Interviewer: The target is the bacterial recombination protein RecT: MTADRMIRIVTTEIRKNPELAGCNQQSFIGSVVQCSQLGLEPGNALGHAYLLPFNKNKKNPQTGKWEVVSKDVQLIIGYRGMIDLARRSGQIVSISARTVRDGDNFHFEYGLNESLTHIPGENEDSPITHVYAVAKLKDGGIQFEVMTKNR

The starting minibinder is: QRFLRDAEALLRQPVRLEEYDAEDDDDGDDWYFAGSSDDDDDDDEEDEALDRYARIAARPADPDSEEVYARYRVLFRFFRRQVREFRRRLRQ

This is the structural model for those sequences.
């Protein structure tokens, strides 16, 4: 990471989100370095990672209340960034996540004969009942995880 | 390989949802793993941190979408599990 590239990235991100200009500069620089170390480009235009402002709070020991003491920049990895990192592992061919709605044809089993089938229905306004992630691995294996919505 | 460990460490970083502090984050619905169990208490704090991370990461795509948040949440939990399993295999 060169100083010129650092300055360009910081200037570009502040133009996109002026709130970042009021953030702790060391946290901003640190977040850009983290993004570069992960091989991601920061900023929404590339769609993989976001530099976002957050309040840093500390509990006041005299009042017991949380007070904002600074604004920090934090690196947040987005959906596409996570997929890119998974592919770089060399073990994952693809990874994706989908929702299941009431009225879909959906069945899954864990155990010795794991399976998952999902055929979306026609009613996209139906309530979400499940969400799942699927990964295809380079060894030909398939793994998945299902989460059920509490009613 | 090393960058996957760094990426997992980033997912454990504490984040706070300023717009979703306690008074405003009552959505009424909770999510559970299918076939959920109570056998992994050490992961509860990491799971809560990851769920907050996923909620924040979903906001730029669609800040009010239950569907977008649900997809991010399961993807990030699944990714973390895959990274941990990969690291375990390397030690064998």
């Amino acid at each position: 990471m060169t100083a010129d590239r650092m300055i360009r990235i910081v200037t570009t991100e502040i133009r996109k989100n002026p709130e970042l200009a009021g953030c702790n500069q060391q946290s901003f620089i640190g977040s850009v370095v983290q993004c570069s170390q992960l091989g991601l480009e920061p900023g929404n235009a590339l769609g993989h990672a976001y530099l976002l402002p957050f309040n840093k709070n500390k509990k006041n020991p005299q009042t017991g209340k949380w007070e904002v003491v600074s604004k920090d920049v934090q690196l947040i990895i987005g959906y596409r960034g996570m997929i890119d990192l998974a592919r770089r592992s060399g073990q994952i061919v693809s990874i994706s996540a989908r929702t299941v709605r009431d009225g879909d044809n959906f069945h899954f089993e864990y155990g010795l004969n794991e399976s998952l089938t999902h055929i979306p229905g026609e009613n996209e306004d139906s309530p979400i009942t499940h969400v799942y992630a699927v990964a295809k691995l380079k060894d030909g294996g398939i793994q998945f995880e299902v989460m059920t919505k509490n009613r | 390989q090393r960058f996957l460990r760094d990426a997992e460490a980033l997912l454990r970083q504490p984040v706070r949802l300023e717009e979703y502090d306690a008074e405003d984050d009552d959505d009424g619905d909770d999510w559970y793993f299918a076939g959920s169990s109570d056998d992994d208490d050490d992961d509860d704090e990491e799971d809560e941190a990851l769920d907050r991370y996923a909620r924040i990461a979903a906001r730029p795509a669609d800040p009010d979408s239950e569907e977008v948040y649900a997809r991010y949440r399961v993807l990030f939990r699944f990714f973390r599990r895959q990274v941990r399993e990969f690291r375990r295999r390397l030690r064998q």

Designer: Every structure and outcome here is predicted, not measured.

Interviewer: The first mutant carries E67R and R77H in the binder's third helix. E67 hydrogen-bonds to target T99 and forms a salt bridge with R101, while R77 rests against target M147. What happens?

Designer: It ranks far lower than the start, which remains the incumbent. No reliable pose emerges. Placing arginine near target R101 may turn attraction into repulsion, but either mutation could be responsible.

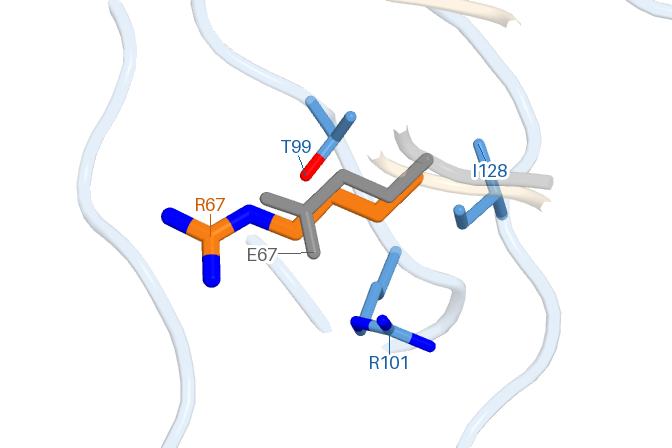
E67R near target T99, R101 and I128, with the old side chain gray, the new one orange and target residues blue. Here and below, any dashes link polar atoms that lie close in one sampled model; the description keeps to bonds found in a majority of the models.

Interviewer: What about F79L? That third-helix ring lies against target M82, L85 and A86.

Designer: The mutant ranks far lower. Leucine reaches only target M82, the pose shifts, and the binder's first helix loses contacts with target L85, R88 and S89. The larger ring probably helps seat both helices.

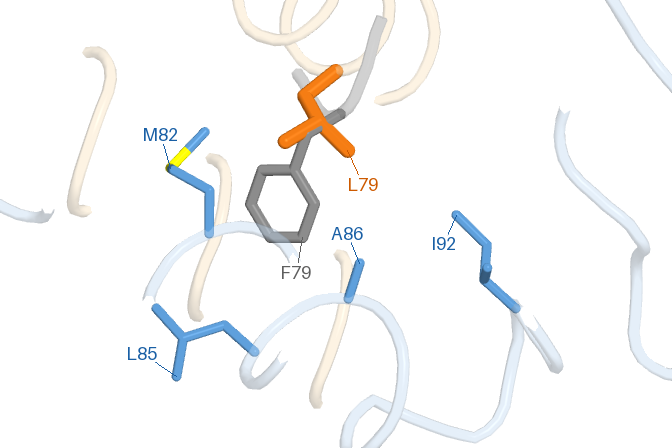
F79L beside target M82, L85, A86 and I92.

Interviewer: And E67Y, replacing the glutamate that engages target T99 and R101?

Designer: That ranks lower than the incumbent. Tyrosine touches target I128 instead, and this nonpolar contact apparently cannot replace the hydrogen bond and salt bridge.

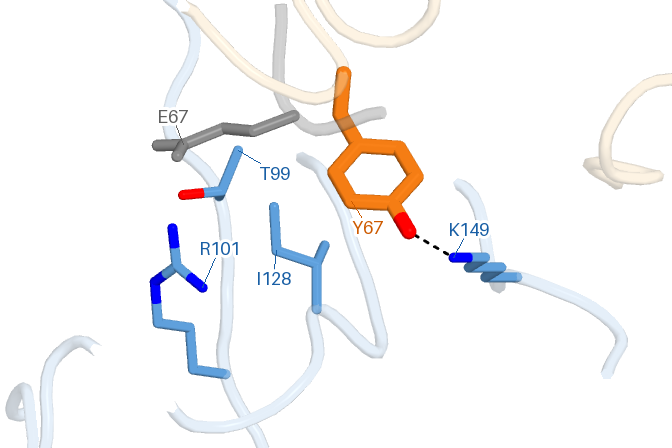
E67Y with target T99, R101, I128 and K149.

Interviewer: R71E reverses a charge on the same helix. The arginine lies along target A97, R98 and T99, hydrogen-bonding to Y79 and the A97 backbone.

Designer: It ranks lower. Glutamate keeps those neighbours and the bond to target Y79, but loses the backbone bond, plausibly because it cannot donate a hydrogen to a carbonyl. Binder E67 also loses its bond to target T99.

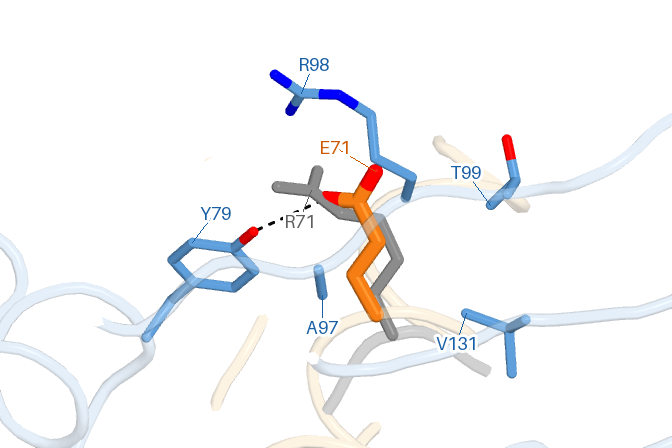
R71E among target Y79, A97, R98 and T99.

Interviewer: How do Y32E and P60A fare together? Y32, in the binder's strand, pairs backbones with target T148 and hydrogen-bonds to N150. P60, in the second helix, touches target Y50.

Designer: The pair ranks higher, so both mutations enter the new incumbent. A60 still touches target Y50, while E32 has no consistent partner in this prediction. The binder's first helix adjusts, bringing D6 against target L38 and L10 against target M82. Alanine may suit a helix better than proline, but the local contacts don't explain the gain, and neither mutation can be credited alone.

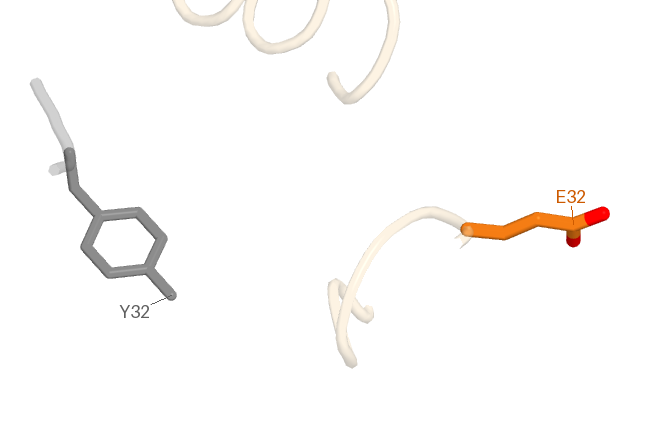
Y32E, with the old binder overlaid on the new pose and no target residue near enough to draw.

Interviewer: Next come D6R and D30N. D6 now touches target L38, while D30, in a binder loop, has no stable contact.

Designer: This mutant ranks lower. R6 only grazes target Q37 and L38, and binder L10 leaves target M82, although N30 makes a backbone hydrogen bond with target N150. Disturbing the first helix may outweigh that bond.

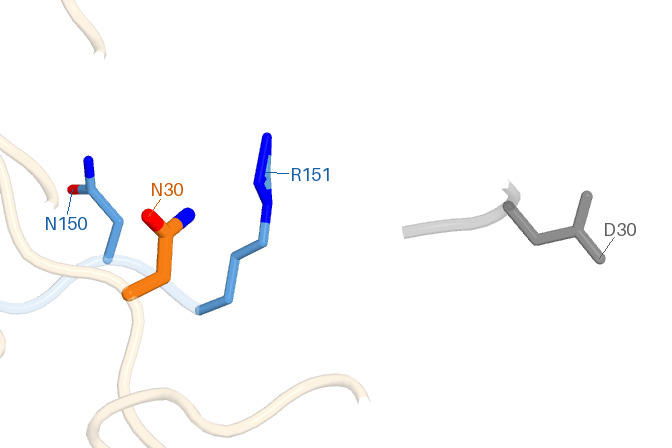
D30N near target N150 and R151, with the old binder overlaid on the new pose.

Interviewer: What does Q82F do? This third-helix glutamine hydrogen-bonds to target Q143.

Designer: It ranks higher and joins Y32E and P60A in the incumbent. Phenylalanine gives up the bond and settles against target S89 and I92. Covering the nonpolar isoleucine is probably worth more than a hydrogen bond for which water competes. Binder R81 also gains a bond to the backbone of target F144.

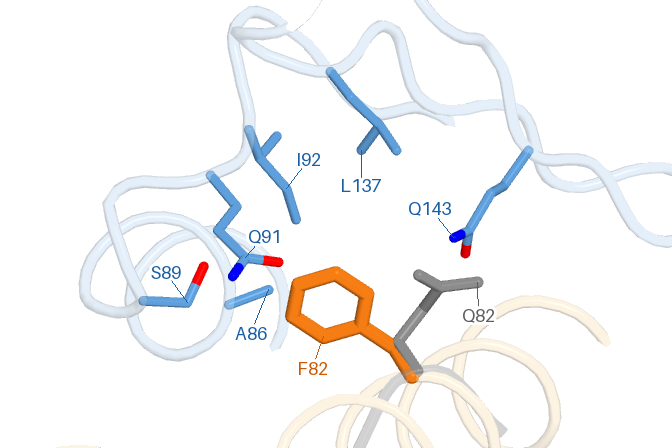
Q82F among target S89, Q91, I92 and Q143.

Interviewer: Consider E19D with Y72N. E19, in the first helix, brushes target N55, K56 and N57. Y72, in the third, lies against target G78 and Y79 and bonds to the latter's backbone.

Designer: Together they rank far lower. D19 touches target F54, but N72 scarcely reaches target Y79, and the first helix's contacts rearrange. Losing the tyrosine's broad surface and hydrogen bond seems the likelier cause, though this pair cannot establish that.

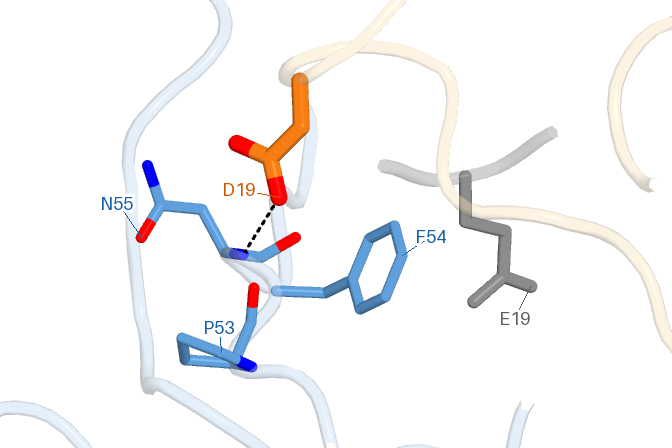
E19D near target P53, F54 and N55, with the old binder overlaid on the new pose.

Interviewer: And F3L with D30N? F3, in the first helix, covers target L85, R88 and S89. In this incumbent, D30 pairs backbones with target N150.

Designer: The result ranks far lower. N30 keeps that backbone bond, but L3 touches target L38 and R88, leaving L85 and S89. Binder D6 and L10 lose contacts too, suggesting that the ring helps position their helix.

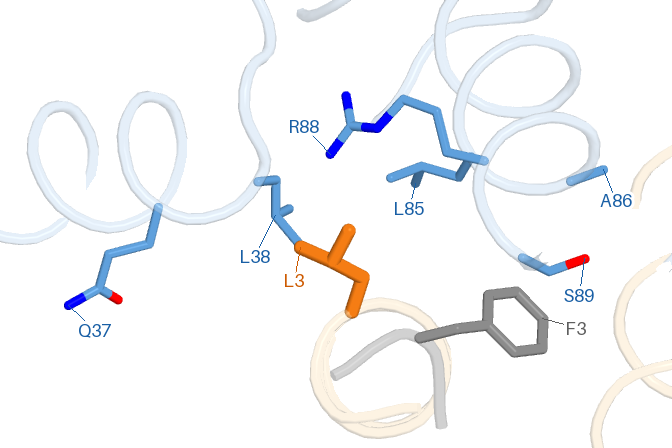
F3L with target L38, L85, R88 and S89.

Interviewer: Another mutant combines I56L and F79L. I56, in the second helix, meets target F54 and I76, while F79 meets target M82, L85 and A86.

Designer: It ranks lower. L56 loses target I76, and L79 loses target L85. Both positions stay hydrophobic, so shape and reach probably matter, though the cost cannot be divided between them here.

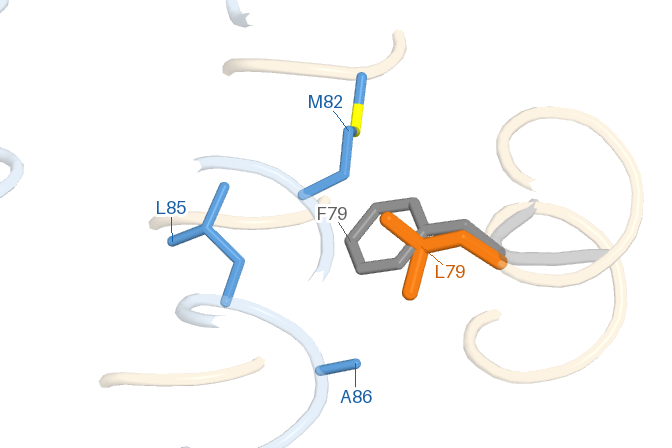
F79L against target M82, L85 and A86.

Interviewer: What about F86R, farther along the third helix, where the ring rests on target S89 and Q91?

Designer: That one ranks far lower. Arginine retains only target Q91, and binder D6 and L10 again lose contacts. A flexible, charged chain is probably a poor substitute for a flat ring beside target S89, which binder F3 and F82 also touch in the incumbent.

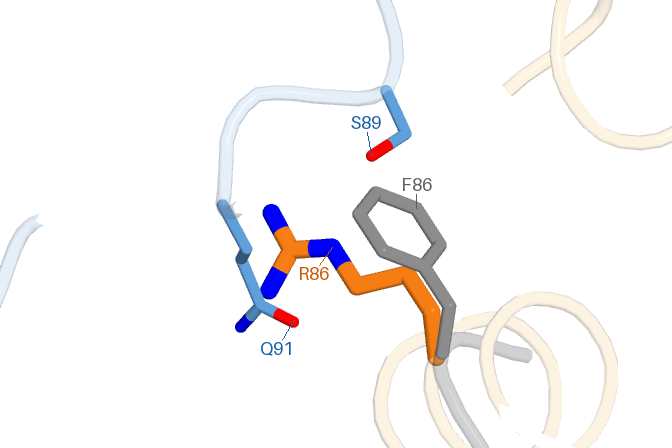
F86R beside target S89 and Q91.

Interviewer: How does F79L fare alone in this incumbent, with the ring still contacting target M82, L85 and A86?

Designer: It ranks lower here too. Leucine keeps target M82 and A86 but misses L85. So this mutation is costly without I56L, and every mutant containing it loses that same contact, which points to a need for phenylalanine's reach.

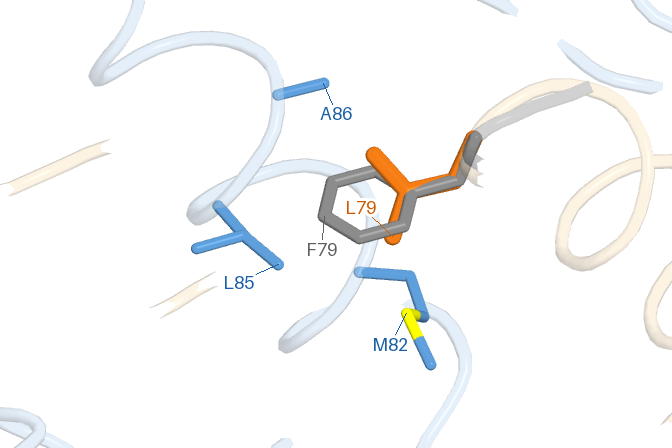
F79L with target M82, L85 and A86.

Interviewer: And D30N alone, at the loop's backbone bond to target N150?

Designer: It ranks about the same, and the incumbent keeps aspartate. The bond survives, as one would expect of a main-chain interaction. That suggests D6R and F3L were the costly members of their pairs.

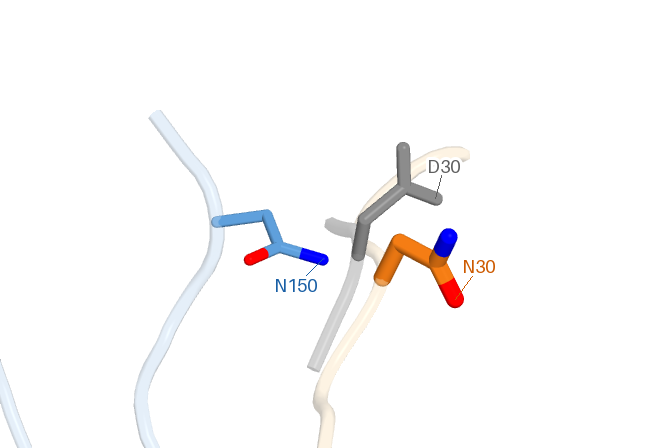
D30N beside target N150.

Interviewer: What about D6R by itself, replacing the first-helix aspartate against target L38?

Designer: The mutant ranks far lower. Arginine contacts target Q37 instead, binder F3 loses target S89, and binder L10 leaves target M82 and L85. The longer chain or reversed charge may unseat the helix, consistent with the earlier pair.

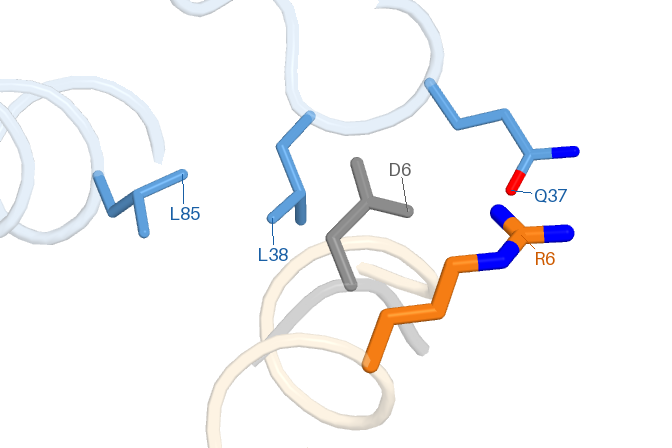
D6R near target Q37, L38 and L85.

Interviewer: E19D alone shortens the side chain that skims target N55, K56 and N57. Does it matter?

Designer: The ranking is essentially unchanged, so the incumbent stays. Aspartate keeps the charge and still skims target K56 and N57. This implicates Y72N in the large drop when the two were combined.

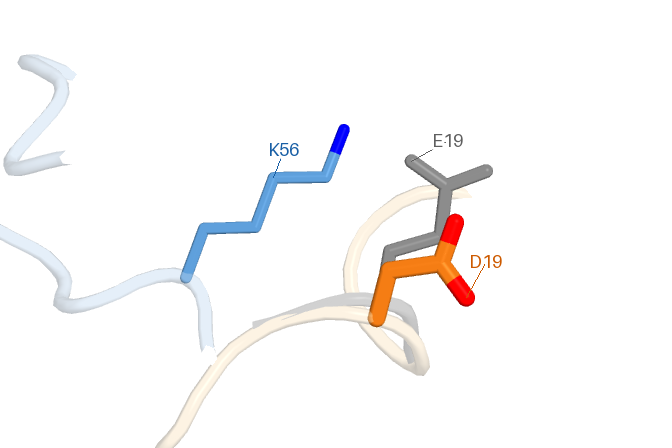
E19D beside target K56.

Interviewer: W31Y changes the binder's strand, where tryptophan spreads across target I128, H130, V131, M147, T148 and K149.

Designer: It ranks about level and is not carried forward. Tyrosine loses target H130 and V131 but holds the rest, so a smaller aromatic ring apparently covers enough of this surface.

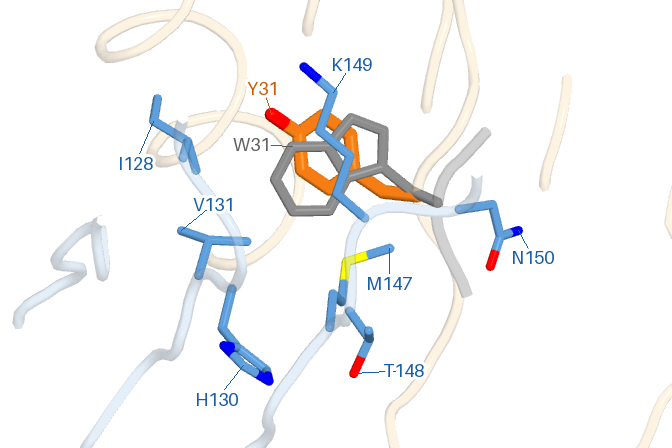
W31Y among target I128, H130, V131, M147, T148 and K149.

Interviewer: How about F3I with A61Y? F3 lies on target L85, R88 and S89, while A61, in the second helix, hardly reaches target Y50.

Designer: They rank far lower. I3 makes only glancing contact with target L38, L85 and R88, and Y61 touches target G47. Binder D6 and L10 lose the same contacts as with F3L, so the missing ring is a likely cause, although A61Y may contribute.

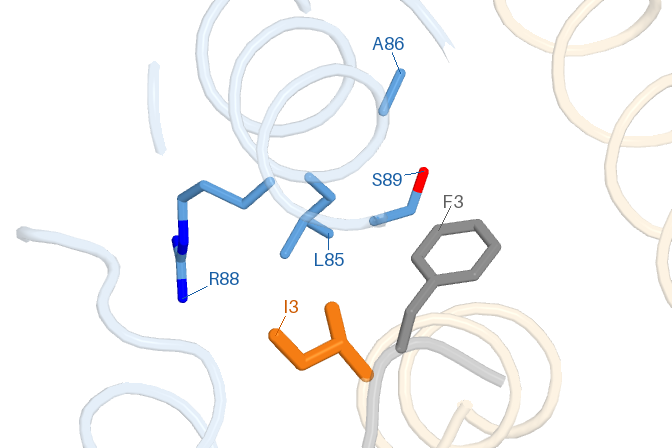
F3I near target L85, A86, R88 and S89.

Interviewer: Which design comes out best overall?

Designer: The one carrying Y32E, P60A and Q82F. It ranks far higher than the start, and its interface is predicted with confidence: QRFLRDAEALLRQPVRLEEYDAEDDDDGDDWEFAGSSDDDDDDDEEDEALDRYARIAARAADPDSEEVYARYRVLFRFFRRFVREFRRRLRQ

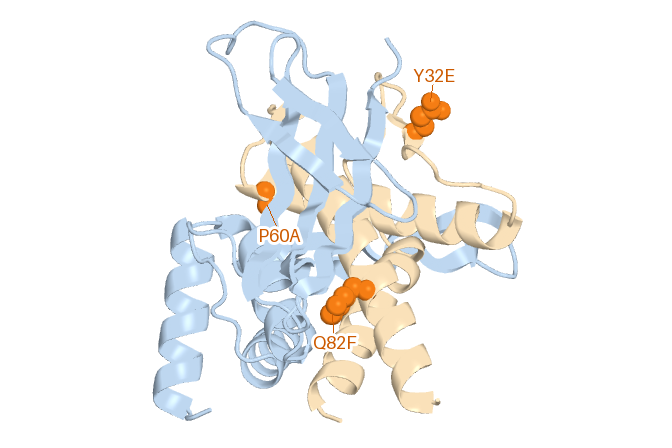
The final complex, with the target pale blue, the binder pale orange and the side chains changed by Y32E, P60A and Q82F as orange spheres.

Interviewer: What does this target want from a binder?

Designer: The predictions favor aromatic rings around the target's stretch from M82 to I92. Binder F79 and F86 each outrank their replacements, F82 improves on glutamine, and paired mutations suggest that F3 belongs with them. Nearby, the short, acidic D6 is preferred to arginine against target L38.

They also favor specific polar partners along the binder's third helix: acidic E67 for target T99 and R101, the hydrogen-bond donor R71 for the backbone of target A97, and probably Y72 for target G78 and Y79. Binder V74, L75, F76 and F78 add hydrophobic contacts, though no mutant tests them.

The binder's strand and flanking loops pair with the target backbone at V146, T148 and N150. In the final model, that includes E32 bonding to target T148, as Y32 originally does. Side chains seem more flexible in identity here, with asparagine tolerated at binder position 30 and tyrosine at 31. E32 and A60 are favored as a pair.

The predictions disfavor reversing the charge at binder position 6 or 71, giving up the salt bridge at 67, and trading the rings at 79 and 86, and probably 3 and 72, for the aliphatic or polar side chains tried there.